Interviewer: A binder for this site on SdhE, an FAD assembly factor from Gammaproteobacteria, faces mostly helical surface where greasy and charged side chains mix. How does it cover the former without stranding the latter away from water?

The target is: MNKNRLRWACRRGMLELDLILEPFVENFYETLEEADQLRFEVLLESEDQSLFMWLMKRQSPDSPDMQRIVQIIHESRPQLG

The starting nanobody is: QVQLVESGGGLVQAGGSLRLSCAASGFTSSIYAMAWFRRAPGKEREFVAAILWGNGITYYADSVKGRFTISRDHAKNTVSLQMNSLRPEDTAVYYCAAYLFDDDDYYIWSFEVYWGQGTRVTVSA

Predicted complex (target, then binder):
């Protein structure tokens, strides 16, 4: 996917989500295997409330593909320092 | 206890410039991001700009892009907002915010948010 379109999709208008998703795109997205890049693109189609619950609370998505990419995003947290 | 101290507000004519600063102290967890918000009289608080503390990536509201610049001094735990080409519509109380990681779970994205007292900016026509 074009990186500019990806940045647009990450801008949700909820600052807390933007503070997670935009740095992930800038620093980690290009290091992902192609399958995980596609999982991230599908994840961005989710509603903001779902992303909030999966990323900022202890809820897991039902889909194994979404569980995998959400876990990758969680694991990026220690590296954003 | 966490304290955020803003400075640099004042009165300026339209087209002028001001630089705001905010120093953070008293925190026990890592700062993830710092931000500026503003509240104009009779309006809701609105986002102005934010900066990620570790890598310096910045975000701006559309209304201030190209005119305002957020920057950080990592050593002093200070965030600054350079405001150029000021307009009367920029008149507001400007608040500093700090987004600190919740220390209970490193694998979950959770923030504690702290606010300063605000600094007043007045832009005369």
């Amino acid at each position: 996917m074009n990186k500019n379109r990806l940045r647009w999709a990450c801008r949700r208008g909820m600052l807390e989500l933007d503070l997670i998703l935009e740095p992930f795109v800038e620093n980690f997205y290009e290091t992902l295997e192609e399958a995980d890049q596609l999982r991230f693109e599908v994840l961005l189609e989710s509603e903001d409330q779902s992303l909030f619950m999966w990323l900022m609370k202890r809820q897991s998505p039902d889909s194994p593909d979404m569980q995998r990419i959400v876990q990758i995003i969680h694991e990026s947290r220690p590296q954003l320092g | 206890q966490v304290q955020l101290v803003e400075s640099g507000g004042g009165l300026v004519q339209a087209g002028g410039s001001l630089r705001l600063s905010c120093a953070a102290s008293g925190f026990t967890s890592s700062i993830y991001a710092m931000a500026w918000f503003r509240r104009a009289p009779g309006k809701e608080r609105e986002f102005v700009a934010a900066i990620l503390w570790g890598n310096g990536i910045t975000y701006y509201a559309d209304s201030v892009k190209g005119r305002f610049t957020i920057s950080r001094d990592h050593a002093k735990n200070t965030v600054s907002l350079q405001m150029n080409s000021l307009r009367p519509e920029d008149t507001a109380v400007y608040y500093c915010a700090a987004y600190l990681f919740d220390d209970d779970d490193y694998y979950i994205w959770s923030f504690e948010v702290y606010w300063g007292q605000g600094t007043r900016v007045t832009v005369s026509a």

Designer: All structures and effects here are predictions, and none comes from a binding measurement. Numbering runs sequentially along each chain, with no antibody scheme, and mutations are always in the binder.

Interviewer: Is Y32M in CDR1, with Y106W in CDR3, harmful or helpful?

Designer: The starting design has no reliable pose, so the partners of both tyrosines are unknown. The pair is predicted to be harmful, and the pose stays uncertain.

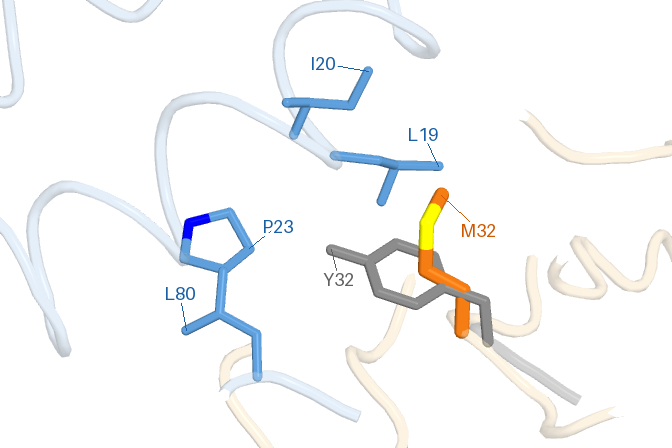
Y32M is shown with target L19, I20, P23 and L80, the old side chain gray, the new one orange and the target residues blue. The close-ups each come from a single predicted structure, whose polar contacts are dashed; only those that persist from model to model count as bonds in the text.

Interviewer: What do S30G and Y32F in CDR1, plus W109Y in CDR3, do to binding strength?

Designer: Predicted strength decreases from the start. Two hydroxyls go and a ring system shrinks, but no dependable contacts explain the loss.

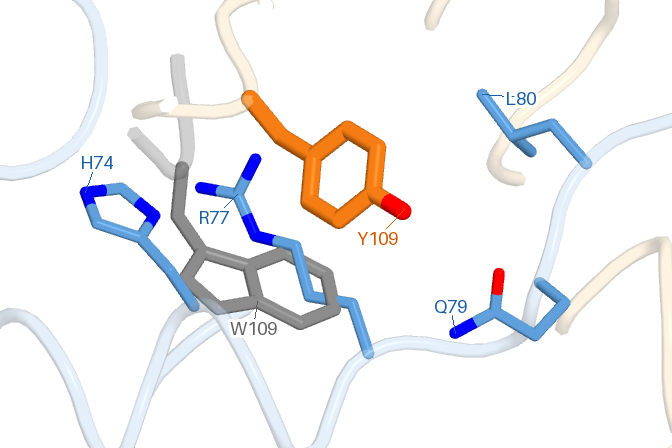
W109Y is shown with target H74, R77, Q79 and L80, the old binder laid onto the new pose.

Interviewer: How does A33F in CDR1, with F101E and W109L in CDR3, rank against the start?

Designer: Below it, by prediction. CDR1 gains bulk and CDR3 loses aromatic rings, without a convincing pose emerging.

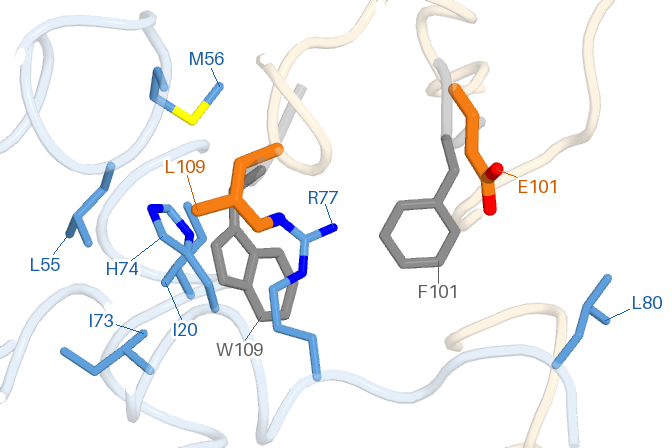
W109L and F101E appear with target I20, M56, I73 and R77.

Interviewer: I need something at least as good as the start. Does I57T in CDR2, with D105Y in CDR3, clear that bar?

Designer: No, it is predicted to fall short. CDR3 loses a negative charge, though the unsettled pose cannot show whether that matters.

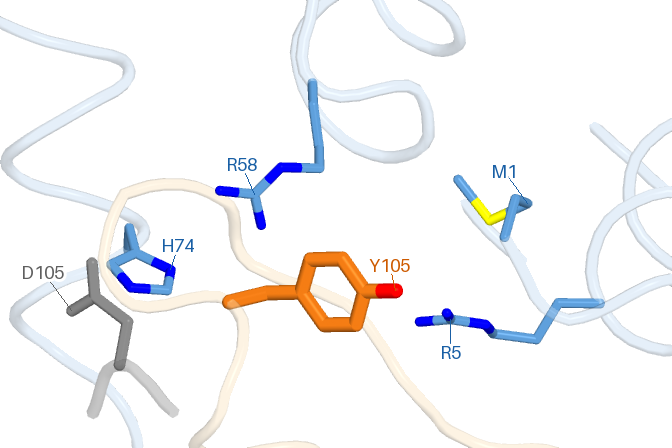
D105Y is shown with target M1, R5, R58 and H74, the old binder laid onto the new pose.

Interviewer: Do I57H, Y106E and W109L together hurt or help?

Designer: They hurt, in the predictions. Positions 57 and 106 become more polar, and the binder's placement remains unclear.

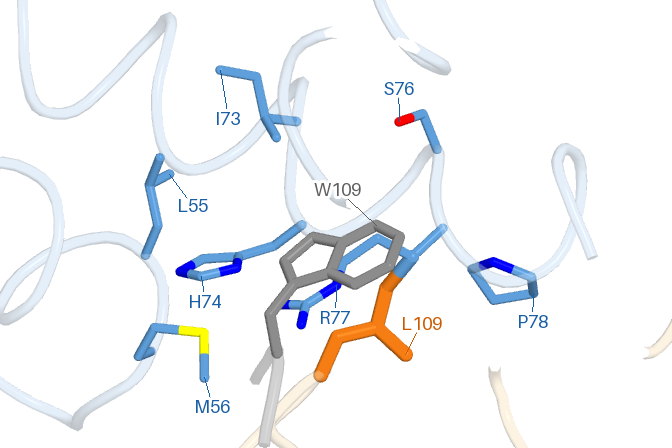
W109L appears with target M56, I73, H74 and R77.

Interviewer: What is the impact of Y32I with the CDR3 mutations Y107D and I108L?

Designer: Computed binding weakens. This mutant gives up two aromatic rings, but has no trustworthy interface to interpret.

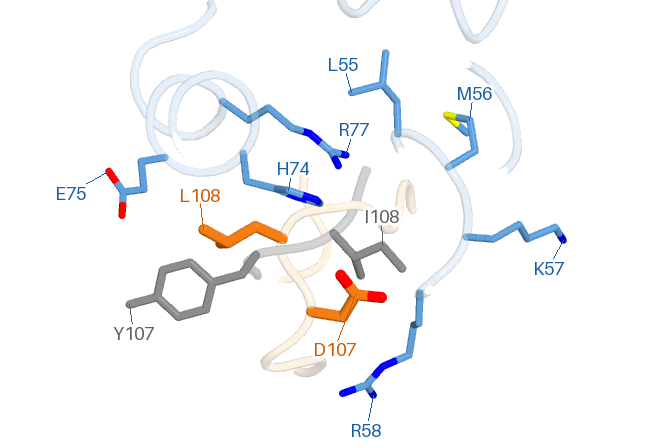
I108L and Y107D appear with target K57, R58, H74 and R77.

Interviewer: Where does Y32M with W109Y rank?

Designer: It is predicted below the start, again with an uncertain pose. Each mutation has now lost in two combinations, though neither is seen alone.

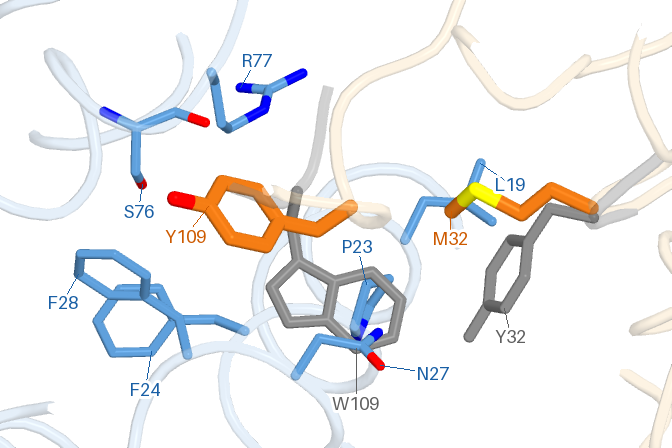
W109Y and Y32M are shown with target L19, P23, S76 and R77, the old binder laid onto the new pose.

Interviewer: Does F101D with W109I at least match the start?

Designer: No, the prediction falls short. An acid and a branched aliphatic group replace aromatic side chains, and their partners cannot be assigned.

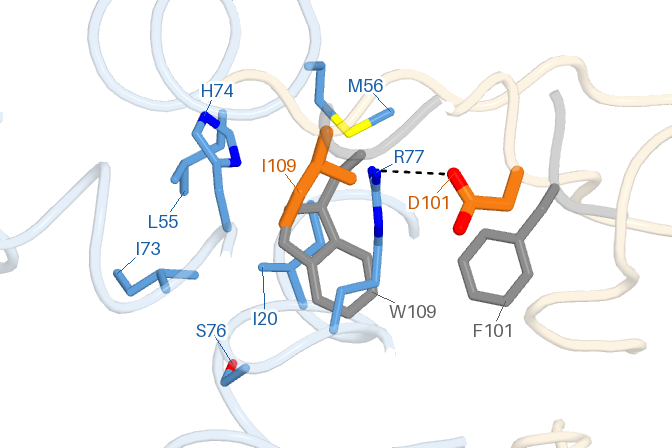
W109I and F101D appear with target I20, M56, I73 and R77.

Interviewer: Is L52I in CDR2, with W109V, helpful or harmful?

Designer: Harmful, as modelled. The first is conservative and the second removes much bulk, but no firm pose tells which matters.

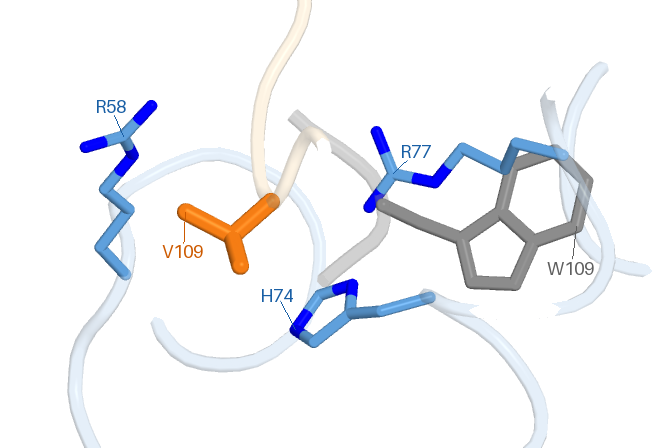
W109V is shown with target R58, H74 and R77, the old binder laid onto the new pose.

Interviewer: How does binding respond to Y59T in CDR2, with I108Y and S110W in CDR3?

Designer: It is expected to weaken. The bulkier CDR3 brings no settled pose, and the start remains the best design so far.

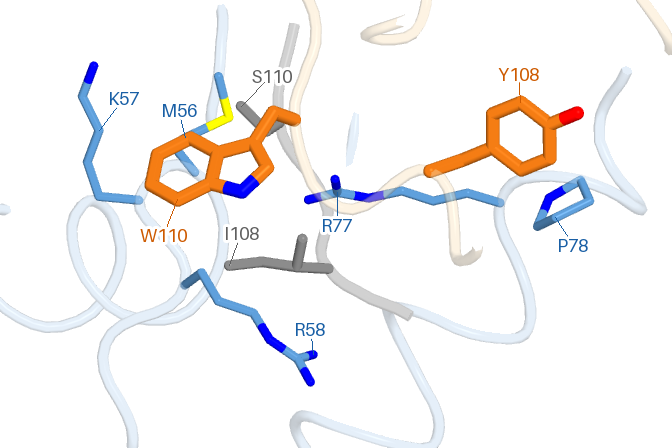
I108Y and S110W are shown with target M56, K57, R58 and R77, the old binder laid onto the new pose.

Interviewer: How should Y106P with I108S be ranked?

Designer: Neither old residue has known partners. The mutant is predicted above the start, and both mutations carry forward. The backbones of P106 and S108 now hydrogen-bond to target R77. Proline restricts the loop and serine removes greasy bulk, so together they may favor a shape that presents the backbone to the arginine. Neither can take the credit alone.

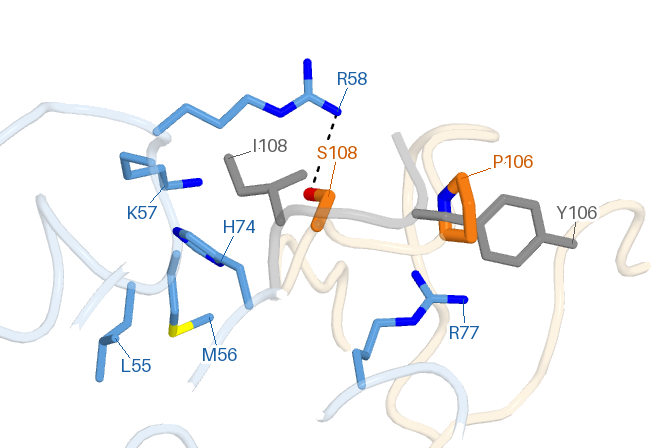
I108S and Y106P appear with target M56, K57, H74 and R77.

Interviewer: Does adding S29D in CDR1, with S110D and F111M in CDR3, meet that new bar?

Designer: Binder S29 has no lasting contact, S110 grazes target M56 and K57, and F111 rests against target I20 and M56. The mutant roughly matches the best design so far in prediction, and is not kept.

D110 forms a salt bridge with target K57, and M111 lies against target L19 and I20. Binder A33 and A50 gain contacts, while Y59 leaves target P23 and Y107 loses its backbone hydrogen bond to target H74. The gains and losses may cancel.

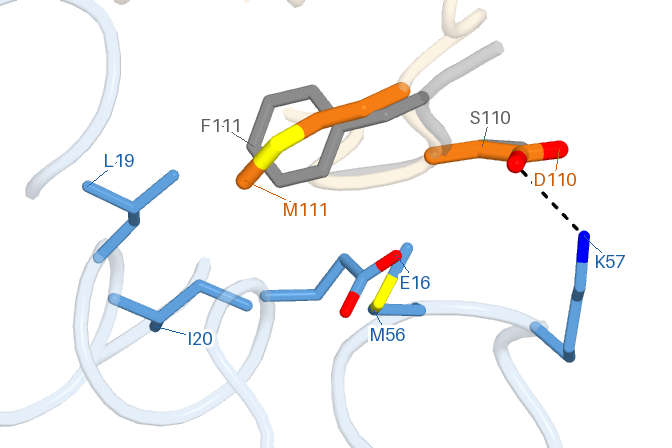
F111M and S110D appear with target L19, I20, M56 and K57.

Interviewer: Is the combination of S29D, F101L and S110D harmful or helpful?

Designer: S29 and S110 begin as before, and F101 lies against target R77. It is predicted to be very helpful, and becomes the best design so far.

L101 keeps the R77 contact, D110 nestles against target K57 in a salt bridge, and D29 has no steady partner. Binder D102 gains a backbone hydrogen bond to R77, while A33 and A50 meet target L19 and L15, respectively. Binder L52 and Y59 leave target P23, and the Y107 bond to target H74 goes.

Unlike the previous mutant, this one keeps F111 and has leucine at 101. The salt bridge may pay off when that ring remains, or leucine may let the loop settle around R77.

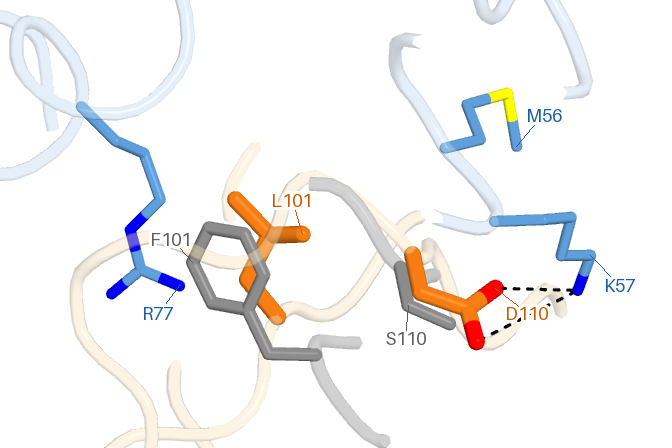
S110D and F101L appear with target M56, K57 and R77.

Interviewer: What do Y99F, Y107R and W109F, all in CDR3, do to binding?

Designer: Y99 touches target L15, E16 and L19, and Y107 covers target H74, E75 and P78. W109 sits among target I20, I73, H74, R77 and L80, hydrogen-bonding to the I73 backbone. Predicted binding strength drops sharply.

F99 loses E16, and R107 retains only H74. F109 reaches target M56 but loses L80 and the hydrogen bond, since phenylalanine lacks the indole NH. The salt bridge from binder D105 to target R58 also disappears. Any of these losses could contribute.

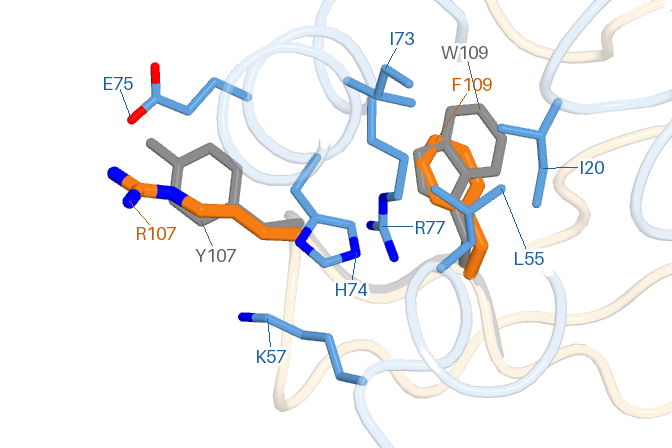
W109F and Y107R appear with target I20, I73, H74, E75 and R77.

Interviewer: Where does A33S with F111R rank against the best design so far?

Designer: A33 touches target L19, and F111 fits against target E16, L19, I20 and M56. The mutant is predicted far below, and no longer has a reliable pose. Placing a charge and a hydroxyl against this largely greasy patch probably costs too much in lost hydration, even with E16 nearby.

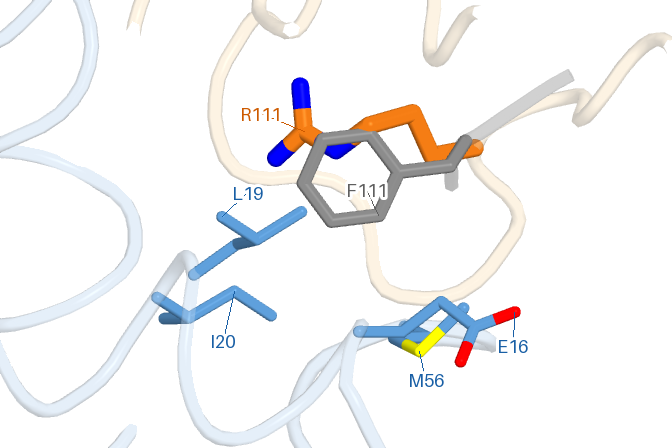
F111R is shown with target E16, L19, I20 and M56, the mutant laid onto the earlier design's pose.

Interviewer: Does T28I in CDR1, with L100G and W109F in CDR3, at least equal the best design so far?

Designer: T28 and L100 have no persistent target partners, while W109 has the contacts just described. No, it is predicted to fall far short.

I28 and G100 remain unengaged. F109 again gains target M56 but loses L80 and the I73 hydrogen bond. Despite some new packing elsewhere, binder D102 loses its bond to target R77, and F111 leaves target L19. Two large setbacks sharing W109F suggest that the indole matters, although glycine could also loosen the loop.

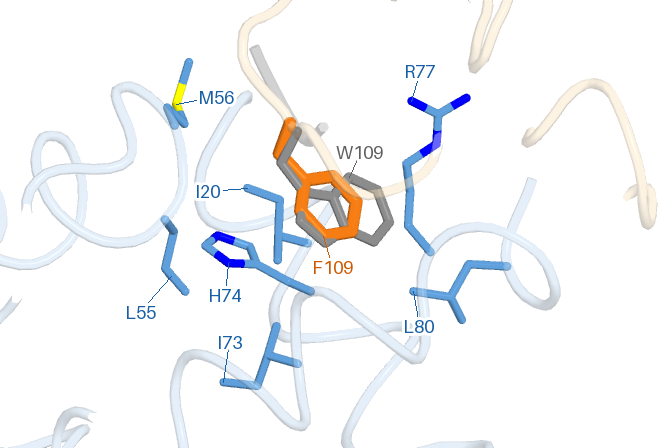
W109F appears with target I20, M56, I73, R77 and L80.

Interviewer: Are G54K and N55G in CDR2, with V113T in CDR3, harmful or helpful?

Designer: G54 and N55 make no steady contact, and V113 only brushes target E16. They are helpful, by prediction, and all are kept.

K54 skims target Q79, L80 and G81, G55 and T113 have no regular partners, and binder L52 regains target P23. These light contacts do not clearly explain the gain.

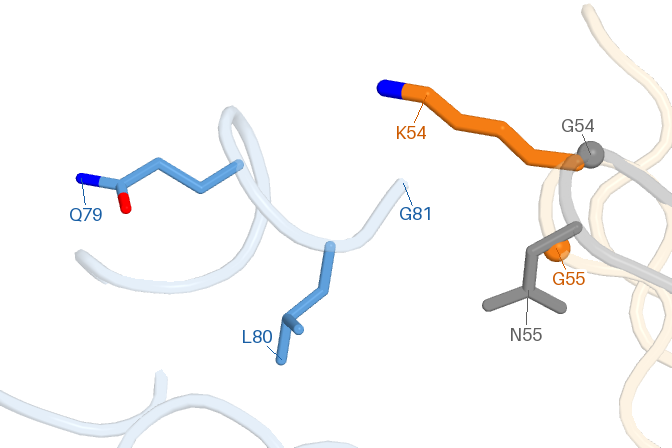
G54K and N55G appear with target Q79, L80 and G81.

Interviewer: Which design is best overall?

Designer: The one carrying S29D, G54K, N55G, F101L, Y106P, I108S, S110D and V113T. It is predicted to bind far better than the start, with a confidently modelled interface.

Its sequence is: QVQLVESGGGLVQAGGSLRLSCAASGFTDSIYAMAWFRRAPGKEREFVAAILWKGGITYYADSVKGRFTISRDHAKNTVSLQMNSLRPEDTAVYYCAAYLLDDDDPYSWDFETYWGQGTRVTVSA

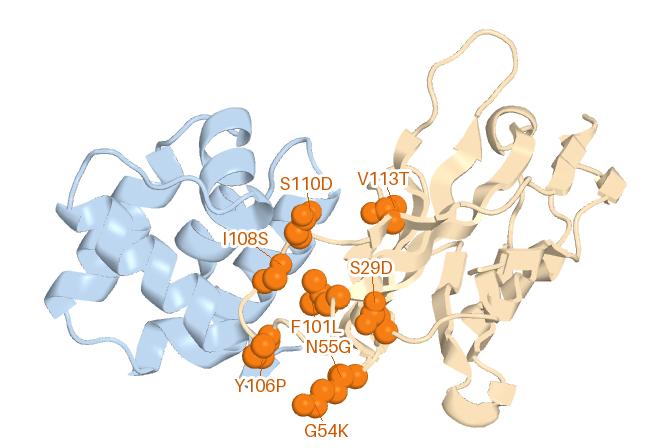
The whole final complex is shown with the target pale blue, the binder pale orange and side chains that differ from the start as orange spheres.

Interviewer: What does this target want from a binder?

Designer: The predictions favor a CDR3 that offers its backbone to target R77, here through D102, D105, P106 and S108, with L101 alongside. They favor acids at binder 105 and 110, paired with target R58 and K57.

Aromatic side chains carry much of the packing. Tryptophan at 109 combines a broad surface with a hydrogen bond to target I73, F111 covers the patch around target I20, Y99 lies by target L15 and L19, and Y107 spans target H74 and P78. Binder A33 adds cover for target L19, as do A50 and the framework residues F37 and F47 for L15.

The predictions argue against shrinking W109, putting a charge at 107 or 111, or making 33 polar, though each of these comes bundled with other mutations. Overall, they favor hydrophobic cover for the greasy patches, with acids and backbone partners for the basic side chains beside them.